# Design review: a minibinder against a Bacillaceae YusW-like protein

Target, the YusW-like protein (possibly a single domain of it): MRKLTIITFAVYLCLFTIRAEASTLQNSFSFKCMVVSNGIEHEWEFSSPNEFEVENGNVVEKGERAKKEVEALFQHLEVTEIARVEELVKKMDSFGYQNAERFELKWMDASGRLYTWVWDENDQ

Starting minibinder, 67 residues: QQQQELNENGQYVDDFLSEPMRAQFAEARQALLEYKEEQGLSDEEANRLIYQLYKAFAATAERIRQQ

Modelled complex:
Amino acid sequence: MRKLTIITFAVYLCLFTIRAEASTLQNSFSFKCMVVSNGIEHEWEFSSPNEFEVENGNVVEKGERAKKEVEALFQHLEVTEIARVEELVKKMDSFGYQNAERFELKWMDASGRLYTWVWDENDQ
Amino acid sequence: QQQQELNENGQYVDDFLSEPMRAQFAEARQALLEYKEEQGLSDEEANRLIYQLYKAFAATAERIRQQ
């Protein structure tokens, strides 16, 4: 009993450390981000467990390159349930998508709640 | 515009489970996370199973709403 309890505690500590690094996009059920920048629509999508897509205008990309870009965007945006849409749009600018005309983000977290952000330059 | 207004963060929030079903899903999810730790499943494997579980709960909730 004491040996099992100590081992269980040590395993939890190790997994906590691993989870800190893996607690990003892979803990979500889905993620879909769209921005219209300089008249061109760009879209990033993740569907659990391992489907990724990036769309730039009419060009669609899947697989490992899409995965890396979608993961980088998700990390860059720092998505949380209380994120403000104006800050997300600013982060799209720093990610390389200036002069945003419209922004949409749909994120379904690990508890199945769907958060949808909408921003349009004409809503000022 | 849709039937609901964006909140002060510029977002909508939707939940597709009834309150009793959300409680049941939370219990099932916790049990699956304990199974993950006991069996050494990767985060990806566990998330896949949890998402499949969630989809079953959501589909059931939808069928109940349509009765």

The site had two main parts. Binder residues G10 to D14 formed a strand that paired with the target strand running from L114 to V118. The binder's second helix lay across target F29, S48, P49, M108 and G112, while binder D15 made a salt bridge with target R113.

All structures and binding effects were computed with a model rather than measured. Each round started from the best design so far.

## Round 1: D14→Y, L32→I and Y54→H

The predicted outcome of D14→Y, L32→I and Y54→H was a large loss of binding, and the starting design stayed. Binder D14 had made a backbone hydrogen bond with target L114, while L32, in the first helix, had no stable contact. Binder Y54, in the second helix, had rested against target F29, M108 and G112 and hydrogen-bonded to the G112 backbone. The variant could not be placed reliably, and no single mutation could be blamed.

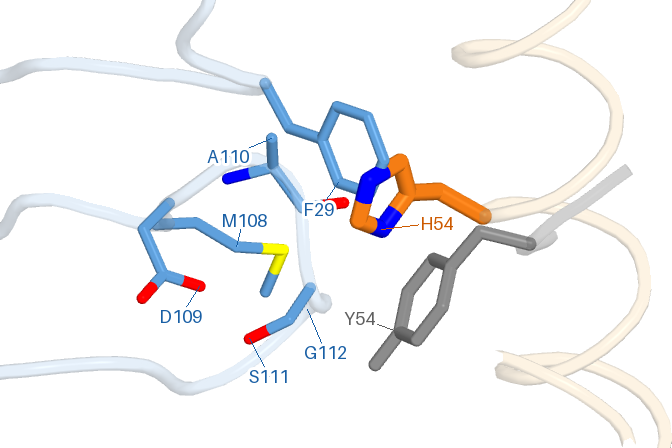
Y54→H overlaid on the earlier pose, with the old side chain gray, the new one orange and target residues, including F29, M108 and G112, blue. The close-ups each come from a single predicted structure, whose polar contacts are dashed; the text counts only contacts that most of the models share.

## Round 2: N9→I

The model suggested that N9→I left affinity far lower than before, so it was dropped. In the loop ahead of the binder strand, N9 had lain against target A83 and R84 and shared a backbone hydrogen bond with target V85. No dependable pose emerged with isoleucine. Its branched, nonpolar side chain may have suited the loop's shape poorly.

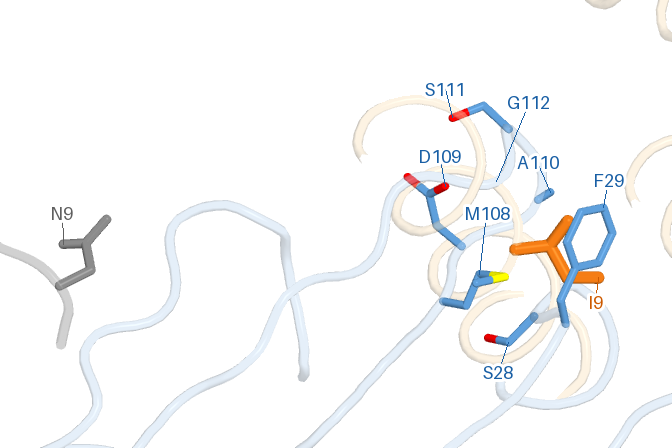
N9→I overlaid on the earlier pose, with target S28, F29 and M108 to G112 drawn.

## Round 3: D14→Y

D14→Y improved predicted binding and was carried forward. Both residues made the same backbone hydrogen bond with target L114, so the contacts did not explain the gain. Tyrosine favors strands more than aspartate does and may have steadied the pairing. The loss in round 1 therefore probably arose from the other mutations or from the combination.

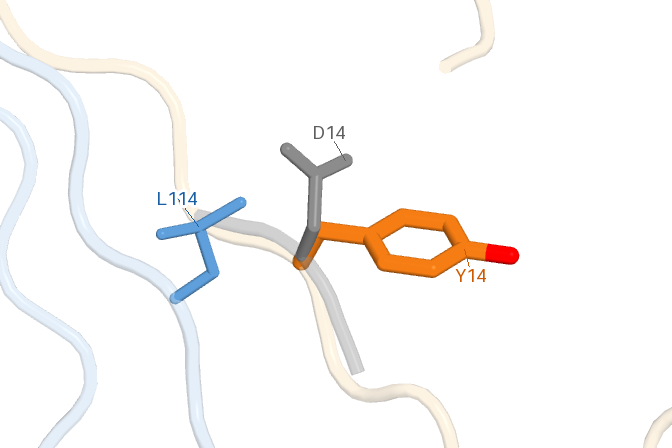
D14→Y beside target L114.

## Round 4: A56→E

The computed outcome of A56→E was no real change in binding, and A56 was retained. Neither side chain at this second-helix position held a contact with the target. Elsewhere, binder E44 gained a hydrogen bond to target N50, and binder Y54 lost its packing against target M108.

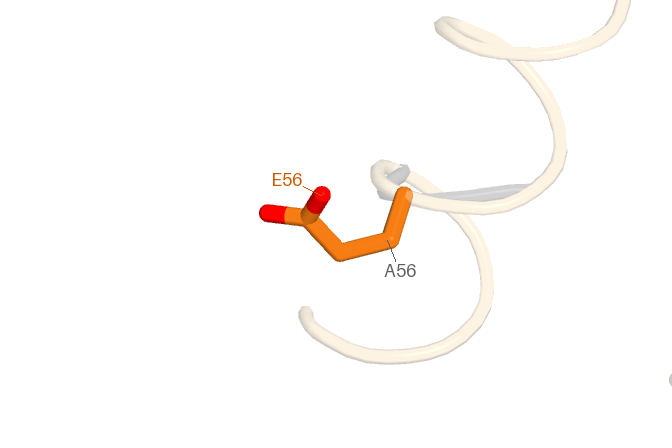
A56→E, with the old binder overlaid on the new pose and no target residue near enough to draw.

## Round 5: D15→A

The model put affinity far lower after D15→A, and the mutation was discarded. Binder D15, in the loop just past the strand, had formed the salt bridge with target R113. Alanine has no charge to offer an arginine, which plausibly explained the loss, although the variant's pose was too uncertain to interpret.

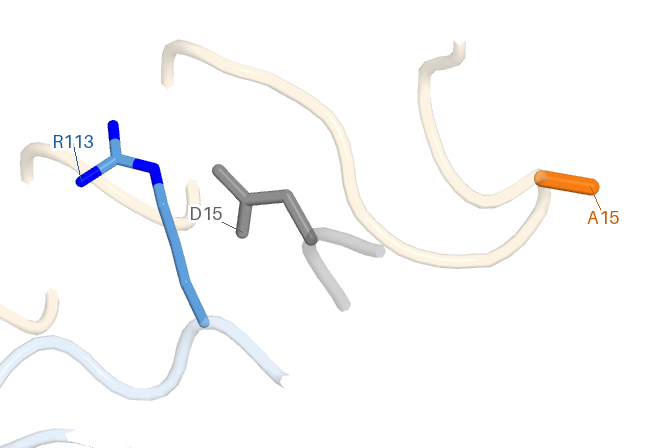
D15→A overlaid on the earlier pose, beside target R113.

## Round 6: Y54→L

Y54→L greatly weakened modelled binding and was not kept. Leucine still touched target F29 but lost target M108 and G112, including the hydrogen bond to the G112 backbone. The pose shifted, bringing binder V13 against target R113, parting binder F16 from target L114 and breaking the hydrogen bonds from binder R22 and N47 to target S111 and Q26. A flat ring probably spanned this patch better than a shorter, branched side chain could.

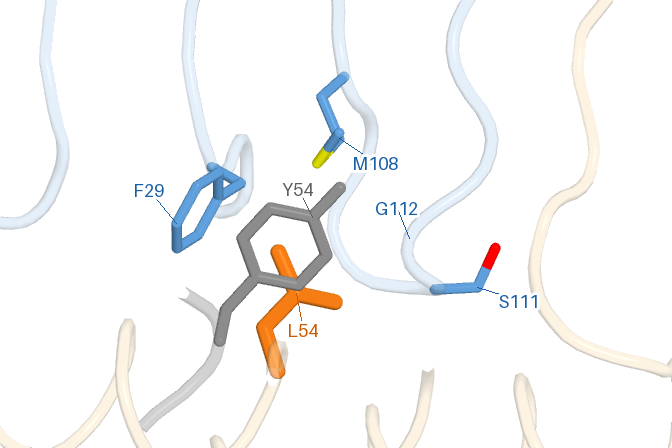
Y54→L among target F29, M108, S111 and G112.

## Round 7: D15→G

The predicted result of D15→G was a large loss of binding, so D15 stayed. Like alanine, glycine removed the carboxylate that had paired with target R113, and again no reliable complex was found. Two similar results from uncharged replacements strengthened the inference that the salt bridge mattered.

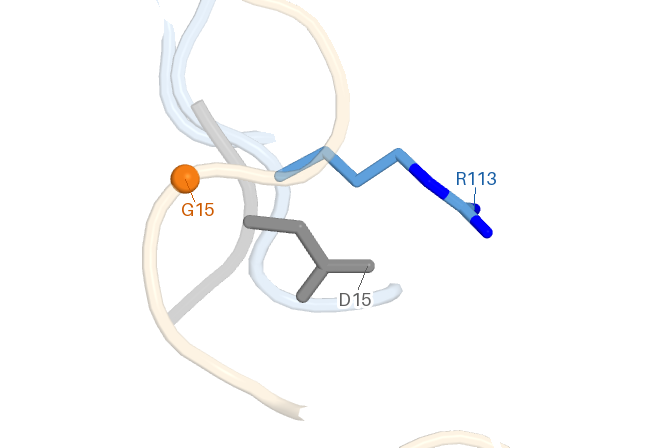
D15→G overlaid on the earlier pose, with target R113.

## Round 8: Q52→E, Y54→H and F57→M

The model suggested that Q52→E, Y54→H and F57→M together left affinity much lower, and none was kept. Of these second-helix residues, only Y54 had steadily engaged the target, at F29, M108 and G112. The variant had no trustworthy pose. It shared Y54→H with round 1, but both rounds also altered residues that might have supported the binder's fold, so histidine's own effect remained unknown.

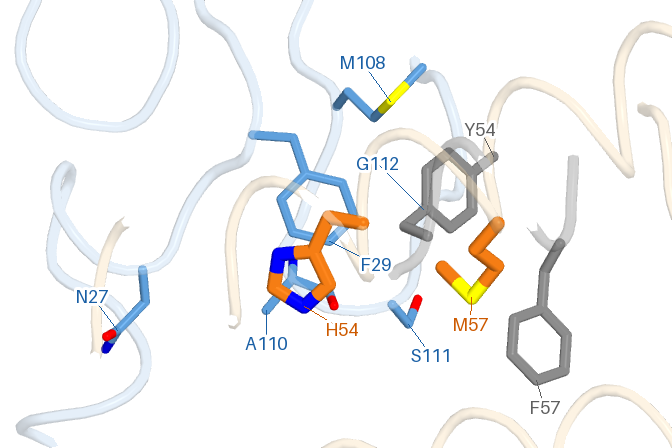
Y54→H and F57→M overlaid on the earlier pose, with target residues including N27, F29, M108 and G112.

## Round 9: L6→G

L6→G weakened predicted binding and was set aside. Leucine, in the binder's opening loop, had made a hydrophobic contact with target V118 that glycine could not supply. Binder N9 also moved from target A83, R84 and V85 to target W119 and D120. The leucine may thus have helped hold the loop in position.

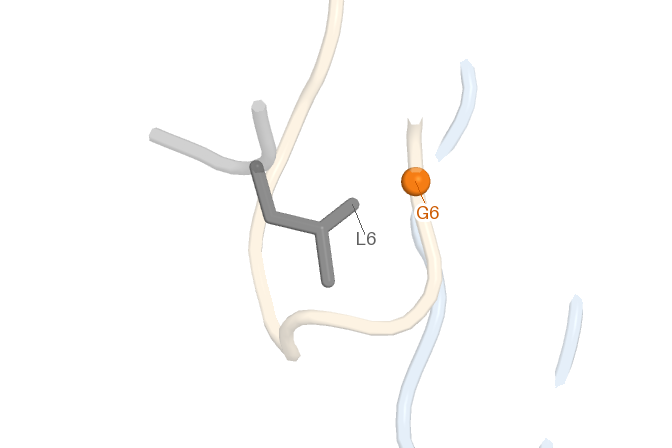
L6→G, with the old binder overlaid on the new pose and no target residue within drawing range.

## Round 10: F16→V

The modelled outcome of F16→V was a large loss of binding, and the best design so far was unchanged. From the loop after the binder strand, F16 had reached target M108 and L114. The smaller valine made no lasting contact, and binder R22 lost its hydrogen bond to the target S111 backbone. Lost packing with nothing to offset it, or an altered loop shape, could have been responsible.

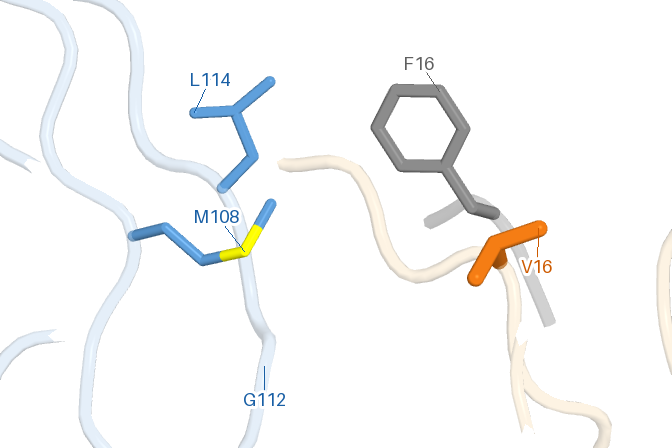
F16→V with target M108, G112 and L114.

## Round 11: F16→P, N47→Q and Y54→H

Together, F16→P, N47→Q and Y54→H improved predicted binding, and all three were carried forward. Binder P16 only grazed target G112, giving up the phenylalanine's contacts with target M108 and L114. In the second helix, Q47 lay against target P49, whereas N47 had hydrogen-bonded to the target Q26 backbone. Binder H54 still covered target F29, M108 and G112, without tyrosine's hydrogen bond. Binder E44 gained a hydrogen bond to target N50, while binder R22 lost its bond to target S111 and its packing against target R113.

The contacts alone did not explain the gain, and no one mutation could be credited. Proline may have stiffened the loop in a way valine could not.

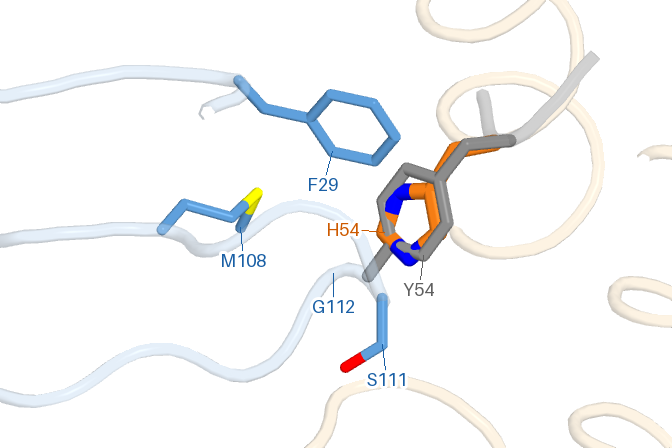
Y54→H among target F29, M108, S111 and G112.

## Round 12: F25→L

F25→L sharply weakened computed binding and was dropped. By this stage F25, in the binder's first helix, rested against target F29, and leucine did too. However, binder H54 lost its packing against target G112, as did binder E44 against target P49 and N50, although binder Y14 gained packing against target L114. The larger ring may have helped seat the second helix.

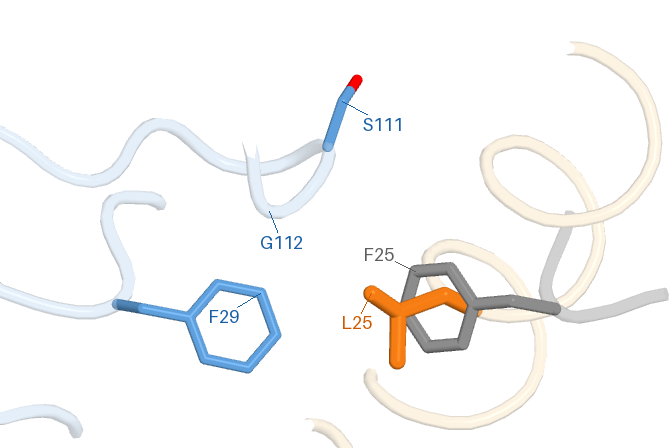
F25→L with target F29, S111 and G112.

## Round 13: E44→Q, Q47→N and H54→W

The predicted outcome of E44→Q, Q47→N and H54→W was a large loss of binding, and the set was discarded. Binder Q44, in the second helix, kept target P49 but lost the packing and hydrogen bond with target N50. Binder N47 left target P49, touched target N27 and F29, and hydrogen-bonded to target S48 and the Q26 and S28 backbones. Binder W54 met the same residues as histidine. Losing target N50 or accommodating the bulkier ring may have outweighed the added hydrogen bonds, but neither effect was isolated.

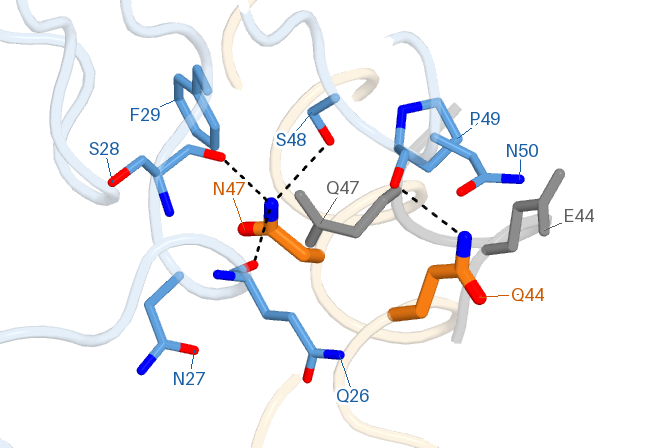
Q47→N and E44→Q with target Q26 to F29 and S48 to N50.

## Round 14: Y51→I

The model suggested that Y51→I left affinity lower than before, so Y51 remained. This second-helix tyrosine had contacted target F29 and S48, whereas isoleucine reached only S48. Binder F25 also lost touch with target F29, implying that the tyrosine helped organize a cluster of aromatic rings there.

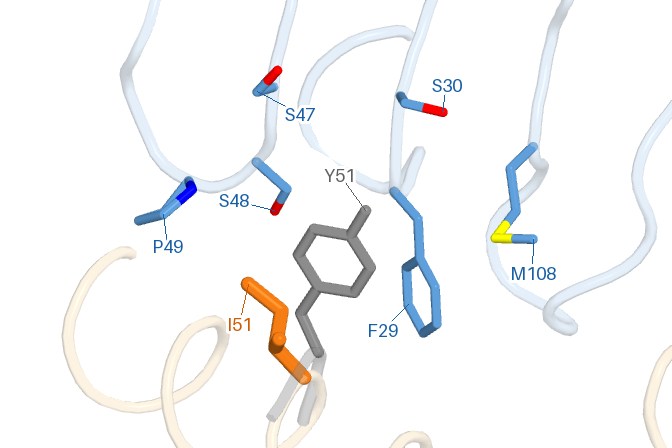
Y51→I with target residues including F29, S48 and P49.

## Round 15: E8→D

E8→D had essentially no effect on predicted binding and was not adopted. Both acidic side chains, in the binder's opening loop, only brushed target R84, so shortening one probably mattered little. Binder E44 lost its hydrogen bond to target N50, suggesting that this bond alone was not decisive.

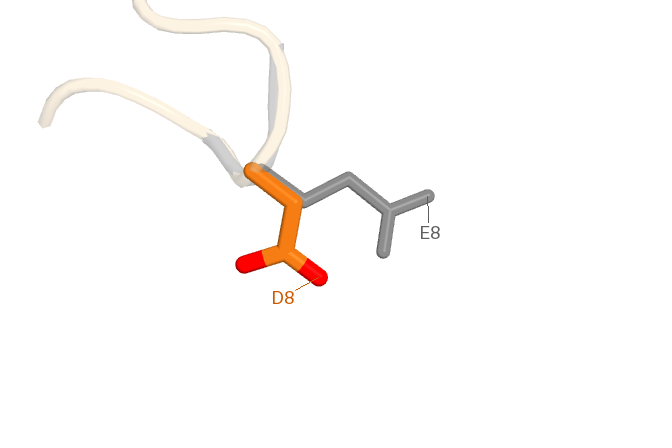
E8→D, with no target residue close enough to draw.

## Round 16: E44→G, R48→S and H54→Y

The computed result of E44→G, R48→S and H54→Y was a large loss of binding, and none was retained. Binder E44 had engaged target P49 and N50, but glycine scarcely reached P49. Serine lost the contact that binder R48 had made with that same proline. Binder Y54 regained its hydrogen bond to the target G112 backbone but missed target M108, and binder F25 left target F29. Reduced packing and a helix loosened by glycine were plausible causes, though the three mutations could not be separated.

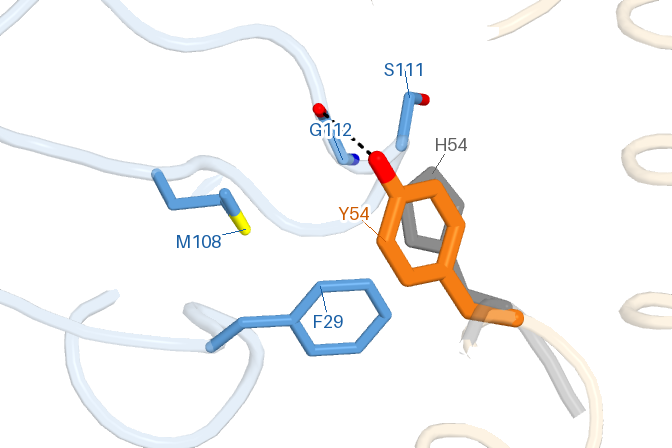
H54→Y with target F29, M108, S111 and G112, the old binder overlaid on the new pose.

## Round 17: N9→S

The model indicated lower affinity after N9→S, and N9 was kept. Serine preserved the backbone hydrogen bond with target V85 and the contact with target R84, but lost target A83. The penalty was milder than with isoleucine, suggesting that this binder loop tolerated a small polar residue better, while asparagine filled the space more fully.

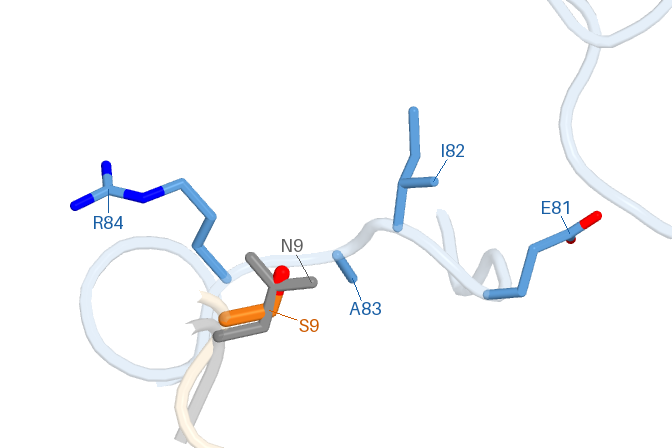
N9→S beside target E81, I82, A83 and R84.

## The final design

The best design overall came from round 11 and carried D14→Y, F16→P, N47→Q and Y54→H. It was predicted to bind far better than the start, and its interface was modelled with confidence.

Final sequence: QQQQELNENGQYVYDPLSEPMRAQFAEARQALLEYKEEQGLSDEEAQRLIYQLHKAFAATAERIRQQ

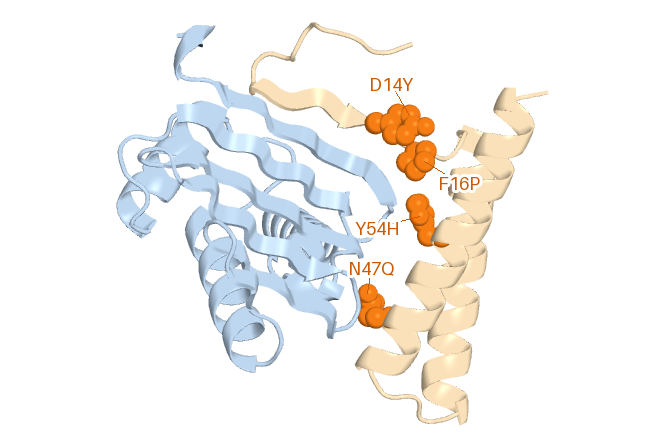
The whole final complex, with the target pale blue, the binder pale orange and the side chains that differ from the start as orange spheres.

## What this target wants from a binder

The predictions favored a binder strand paired with target L114 to V118, with tyrosine preferred to aspartate at binder position 14. Ahead of the strand, they favored hydrophobic L6 against target V118 and polar N9 against target A83 and R84. Just after it, they favored acidic D15 facing target R113.

Around target F29, the preferred binder had aromatic rings at positions 25 and 51, alongside I50, and a ring at 54 that also reached target M108 and G112. Histidine served there in company with binder P16 and Q47, so those three are best carried as a set. The long polar side chains of binder E44, Q47 and R48 covered target P49, with E44 also reaching target N50, although none was tested alone.

The changes to avoid, on these predictions, were removing the charge at binder position 15, replacing the rings at 25, 51 or 54 with aliphatic side chains, placing valine at 16, and trimming L6 or exchanging N9 for isoleucine or serine. The mutations tried at binder positions 8 and 56 made little predicted difference.